The target was a RimJ/RimL family protein N-acetyltransferase from Bacillota.

Target sequence: MEKIKISWEKGKYRLQSFEKGQAKKYYQDCFGKIDEEVNRLTGTLEEFDYETIIQYYNRIIDDKNRYDFMIIDPAGKFIGESVINEIDWQTKSANFRIVIFDSQNCSKGIGTWVVKKTRDFAFEMLKLHRLELDVFSFNHRAQRVYEKAGFQVEGVRKDAIMDGKQYADDIIMVILEDEWRNIKENEKL

Starting minibinder: EESARERRRERREQARRLVPPPRDGVRILFYFDDDFVFVFVYDARDDVFIGVRLFPADFLSLLLS

Structure prediction before any mutation:
Amino acid sequence: MEKIKISWEKGKYRLQSFEKGQAKKYYQDCFGKIDEEVNRLTGTLEEFDYETIIQYYNRIIDDKNRYDFMIIDPAGKFIGESVINEIDWQTKSANFRIVIFDSQNCSKGIGTWVVKKTRDFAFEMLKLHRLELDVFSFNHRAQRVYEKAGFQVEGVRKDAIMDGKQYADDIIMVILEDEWRNIKENEKL
Amino acid sequence: EESARERRRERREQARRLVPPPRDGVRILFYFDDDFVFVFVYDARDDVFIGVRLFPADFLSLLLS
């Protein structure tokens, strides 16, 4: 099956499939600033970040076992991404992740819109049965967004991550196809 | 044998042990994606990203050697 390409709009924001020829912009908009603490933690400061990011971008565009969407703000800046990956076509199960880098836009409902659009794509277009994600217990805002989109806690991996000097949980949330259909029916009302 | 998601979670847990702890008020998260690893760093006090890096997935082996 050929890889589906799609775009959605909410106001002047866009959510769209990664496109060929945009790897330099992806690097500049999302990875262009280098913080001293990042360098200290990783022990490396190399110009090869650009080459690695170009390789990643070109790899994922043609990969039929994942779908990646660029979040684009009203000025045309790449401000984040949503991803359906780790797809098991036999069980129709996949992983979901999202990151939004621009904190100015986090409180305007863009995250919820992106999660819902990517969720709908997984079930409507990819015909998946199960979509899962990880959320860390300190990230209450993200967990609330996922709950609004119909994800429910399936399990908790206790103390699986360090939050500075404290342990935190890795919470596994899931939405199943029949649960999604019920949500879509109610949204039409 | 082992699911991609289980392998990803194990690699994340191992990776955190191999780098220095972040300074107070900073969070660091590793996300392995195919042959690559994202390193997300953000200021927990202001809930803002400090930065993100993307490395080959075996970069932690290079730090240890």

Every structure and binding outcome here was computed, not measured.

With V19Y/F55S swapped in, the design ended up a far weaker predicted binder. Its Phe55 had rested against target Thr42, while its Val19 only grazed target Leu41. No reliable binding pose emerged afterwards. Losing the aromatic ring was a plausible cause, but the two changes were not separated.

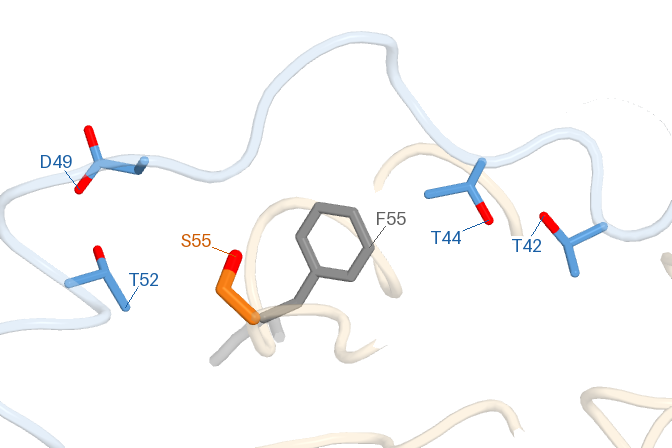
F55S near target Thr42 and Thr52, with the old side chain gray, the new one orange and target residues blue. Dashes in these pictures mark polar contacts in a single prediction; only those that persist from model to model count as bonds in the text.

What R5K/R12K/L63K did to predicted binding was reduce it sharply. The binder's Arg5 had formed salt bridges with target Glu86 and Glu132, its Arg12 had paired with target Asp134 and Asp170, and its Leu63 had touched target Thr42. The variant could not be placed with confidence. Lysine keeps arginine's charge but offers fewer hydrogen bonds, and the new charge at position 63 may also have hurt.

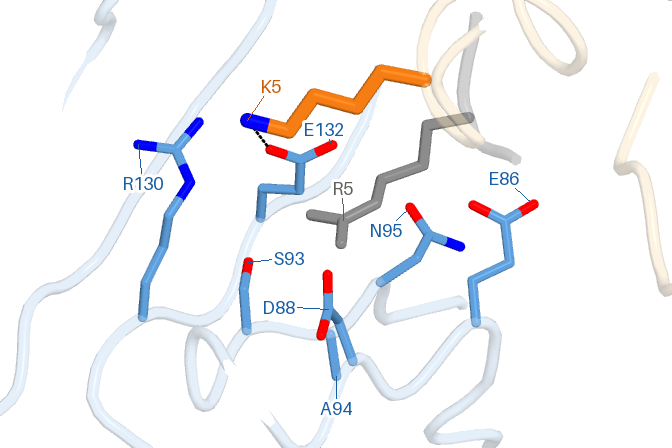
R5K beside target Glu86, Ser93 and Glu132.

The R5P/I28L/F49V variant's predicted affinity sank below that of the starting design. Proline, which tends to disrupt helices, kept only a contact with target Glu132 from the arginine's network. Binder Leu28 still met target Leu41, but the smaller Val49 reached only target Phe101, losing Val99.

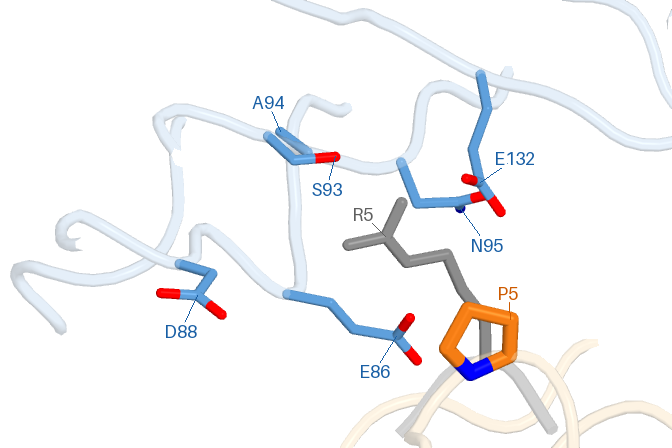
R5P near target Glu86, Asn95 and Glu132.

R17V/P21D/V26R was classed as strongly affinity-enhancing in the prediction and became the best design so far. Binder Arg17 had lacked a steady partner, whereas valine settled against target Phe136, Phe138 and Ile161, a hydrophobic patch suited to it. Binder position 26 went from brushing target Glu37 to a salt bridge with target Asp35, while binder position 21 lost a backbone hydrogen bond to target Arg40. The pose also shifted, with binder Arg8 replacing Arg5 in hydrogen bonding to the backbone of target Glu86, so no single change could take the credit. All three were carried forward.

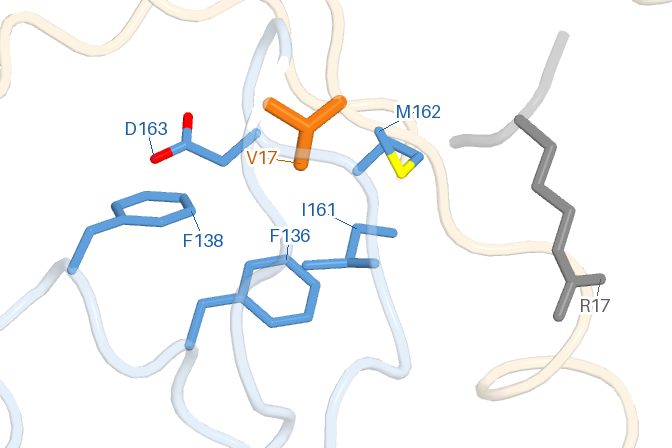
R17V against target Phe136, Phe138 and Ile161, with the old binder laid onto the new pose.

Adding E13R/P20L/R23E left a weaker predicted binder than the best design so far. Binder positions 13 and 23 had no steady contacts before or after, and Leu20 touched target Glu37 just as proline had, so the local contacts did not explain the drop. Farther away, binder Phe49 lost its backbone hydrogen bond with target Asp102.

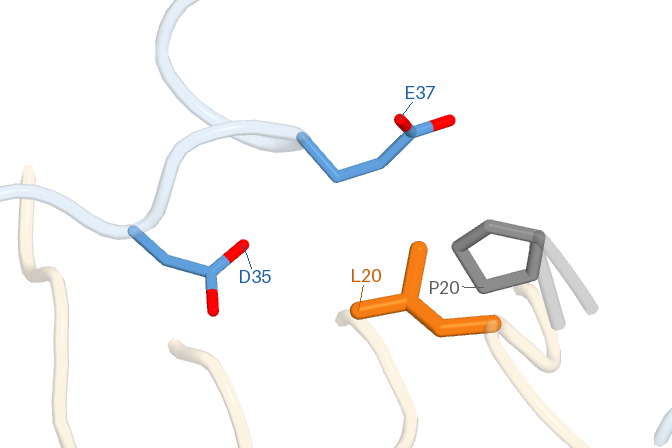
P20L beside target Asp35 and Glu37.

The effect of P20D/F55I on modelled binding was to reduce it. Replacing the binder's Pro20 with aspartate put a negative charge beside target Glu37, probably causing repulsion. Its Phe55 had lain against target Thr42 and Phe48, whereas isoleucine only skimmed target Thr42 and Thr52.

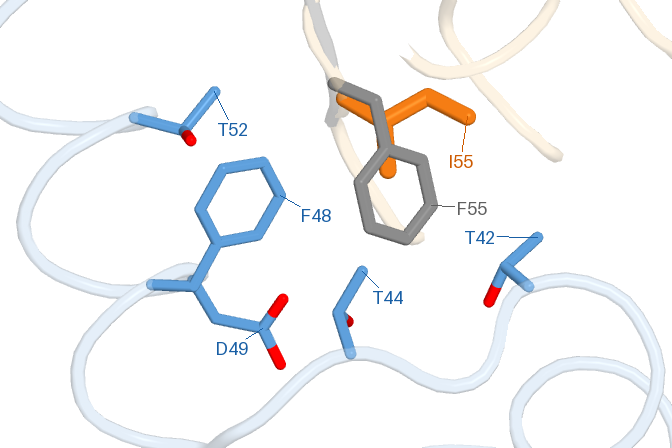
F55I near target Thr42, Phe48 and Thr52.

The V19N/V48N/R53S variant's expected affinity fell far below that of the best design so far. Binder Arg53 had touched target Ile34 and Val38, hydrogen-bonded to Asn39 and Thr42, and paired with Asp49. Serine kept almost none of this, which was plausibly the main cost. Binder Asn19 traded packing against target Asp163 and Gly164 for a hydrogen bond to the aspartate, and binder position 48 moved from target Gln104 to Ser103.

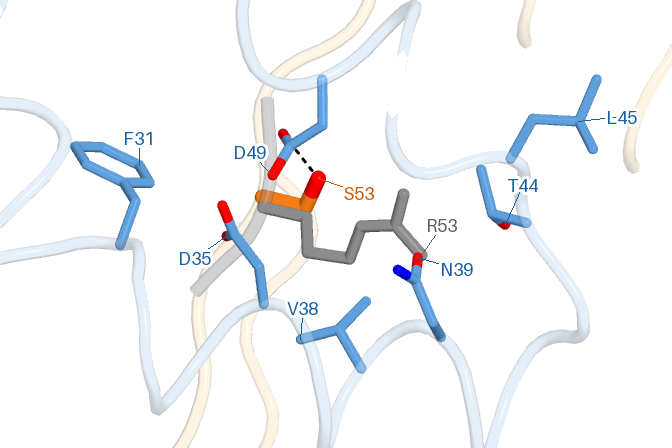
R53S among target Val38, Asn39 and Asp49.

For R7K/D33F/Y42Q, the computed verdict was strongly affinity-reducing, with no dependable pose. Binder Asp33 had bridged target Arg66 and Arg97 and hydrogen-bonded to target Tyr56, roles a phenyl ring cannot fill. The binder's Arg7 had touched target Glu86, and its Tyr42 had engaged target Phe138 and Asn139, so those changes may have contributed.

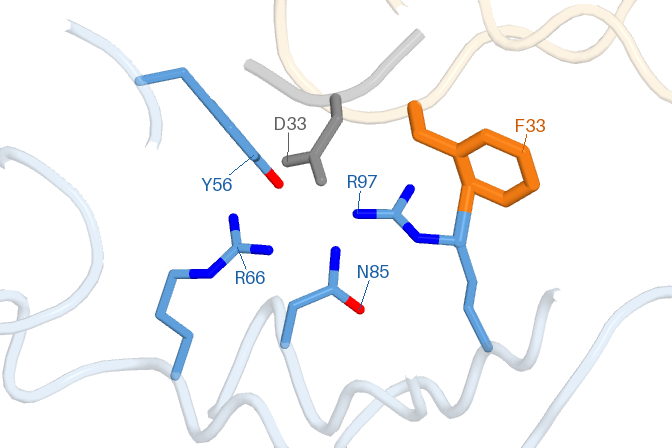
D33F beside target Tyr56, Arg66 and Arg97.

With D33F/F38M, the design ended up a much weaker predicted binder, again without a trustworthy pose. Binder Phe38 had nestled against target Phe31, Tyr56 and Arg97. Two such results sharing D33F suggested that the aspartate's salt bridges mattered, although that change was never tested alone.

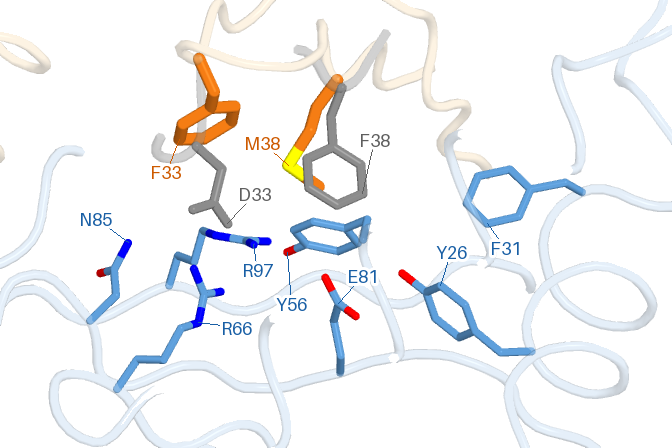
F38M and D33F among target Phe31, Tyr56, Arg66 and Arg97.

What R12V/R26A/F49I did to predicted binding was cut it severely. Binder Arg12's salt bridges to target Glu132 and Asp134 gave way to a simple valine contact with target Asp170, and binder Ala26 lost the bridge to target Asp35. The binder's Ile49 still covered target Val99 and Phe101 but lacked the backbone bond to Asp102. Taking two positive charges away from acidic partners was probably costly.

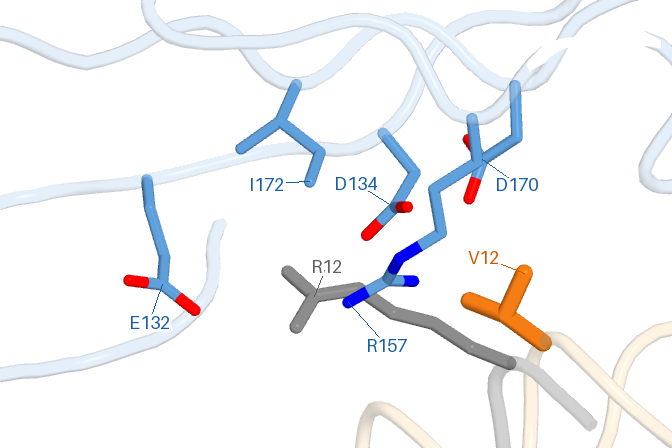
R12V near target Glu132, Asp134 and Asp170.

The F38W/F55W variant's modelled affinity dropped far below that of the best design so far. Binder Trp55 kept the phenylalanine's partners and added target Thr44, but binder Trp38 lost target Phe31, and binder Asp33 lost its hydrogen bond to target Tyr56. The larger rings may have disturbed the surrounding fit.

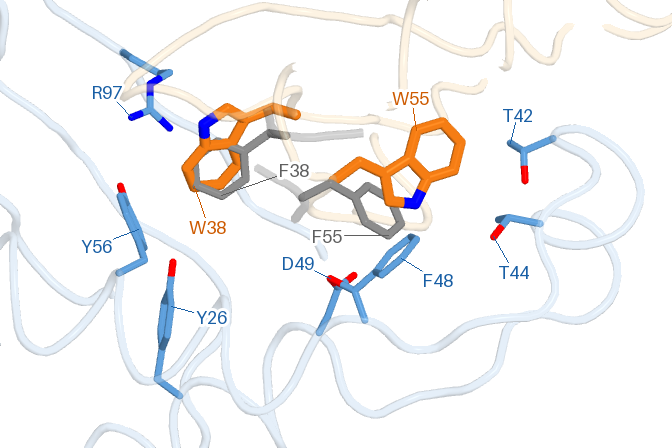
F38W and F55W with target Thr42, Phe48, Tyr56 and Arg97.

V17Q/D47N/F59S came out as strongly affinity-reducing in the prediction. Binder Gln17 no longer held the target's Phe136, Phe138 and Ile161. Since arginine had not engaged them either, that patch seemed to prefer a nonpolar partner. The binder's position 47 also loosened from target Arg141, and its position 59 lost target Phe48.

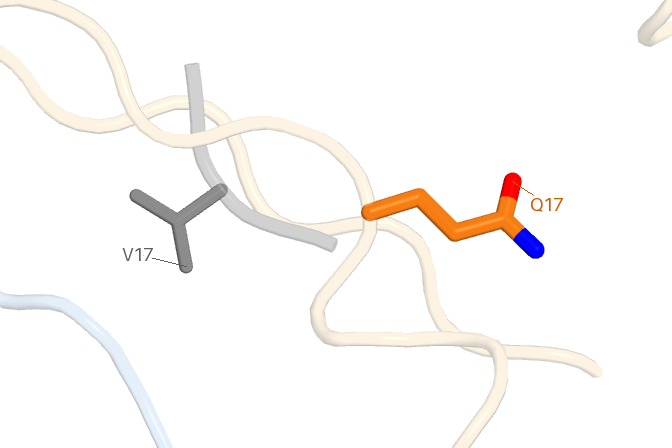
V17Q, with the old binder laid onto the new pose and no target residue close enough to draw.

Swapping in D35F/F59L gave a far weaker predicted binder with no settled pose. Binder Asp35 had formed a salt bridge with target Arg59, which phenylalanine cannot do, and binder Phe59 had leaned on target Phe48. Either change could have been responsible.

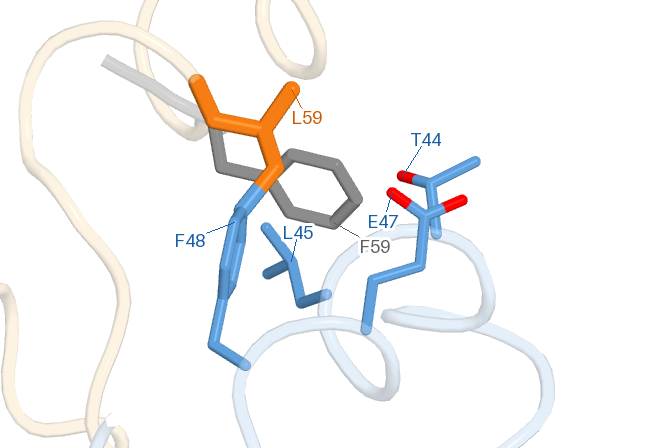
F59L near target Leu45 and Phe48.

What F40Y/F59R did to predicted binding was improve it, and both changes were kept in the new best design so far. Binder Tyr40 preserved the ring's contacts with target Val99 and Phe101 and added a hydrogen bond to target Arg97, presumably through its hydroxyl. The binder's new Arg59 still lay against target Phe48, and arginine can pair favorably with an aromatic face. Either change could have driven the gain, which came despite binder Asp34 losing its bridge to target Arg59.

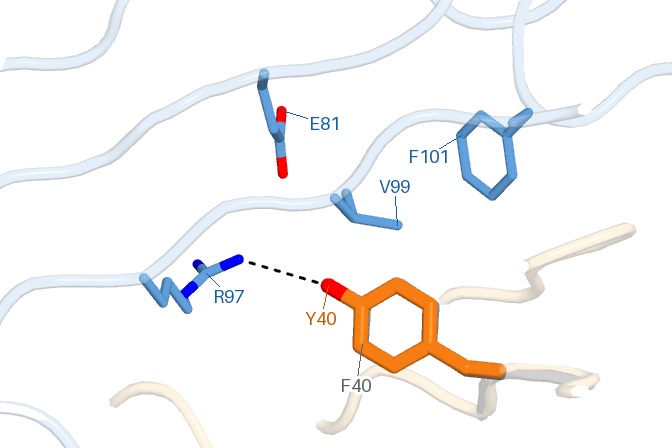
F40Y beside target Arg97, Val99 and Phe101.

The R8N/R26H/L54F variant's predicted affinity sank far below that of the best design so far. Binder Arg8 had hydrogen-bonded to target Glu86 and Ser93 and paired with Glu132, whereas the shorter asparagine hardly reached Glu86. Binder His26 exchanged the salt bridge to target Asp35 for contacts with Glu37 and Leu41. Binder Phe54 added target Thr52 to leucine's partners, apparently too little to compensate.

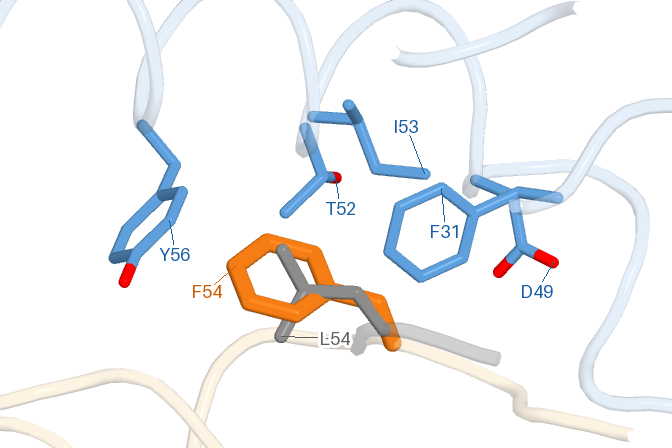
L54F among target Phe31, Thr52, Ile53 and Tyr56.

The best design overall carried R17V/P21D/V26R/F40Y/F59R. It had a confidently modelled interface and was predicted to bind far better than the start.

Final sequence: EESARERRRERREQARVLVPDPRDGRRILFYFDDDFVFVYVYDARDDVFIGVRLFPADRLSLLLS

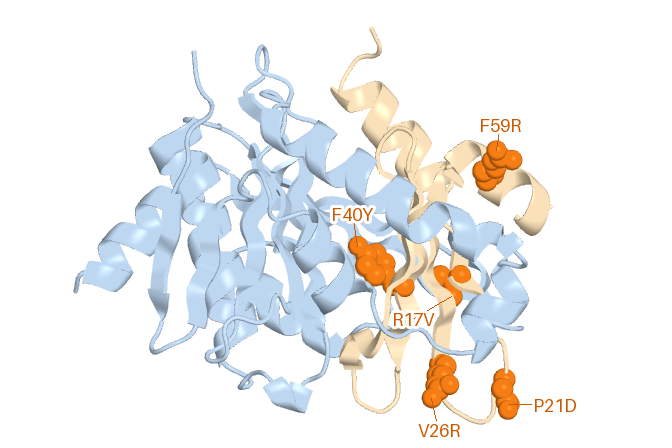
The final complex, with the target pale blue, the binder pale orange and side chains that differ from the start as orange spheres.

Taken together, the predictions favored a binder that matched several separate charged patches. That meant arginines at binder positions 8, 11 and 12 for target Glu86, Glu132 and Asp134, and at binder positions 26 and 53 for target Asp35 and Asp49. Aspartates at binder positions 33 and 35 suited the target's Arg66, Arg97 and Arg59.

For packing, they favored a small hydrophobic residue at binder position 17, facing target Phe136, Phe138 and Ile161, and phenylalanines at binder positions 38, 49 and 55. Tyrosine at binder position 40, reaching target Arg97, was favored together with arginine at binder position 59.

They disfavored shortening the salt-bridging arginines, making those aspartates hydrophobic, placing an acid beside target Glu37, and shrinking or enlarging the interface phenylalanines. Every variant combined changes, so each single-position preference remained an inference.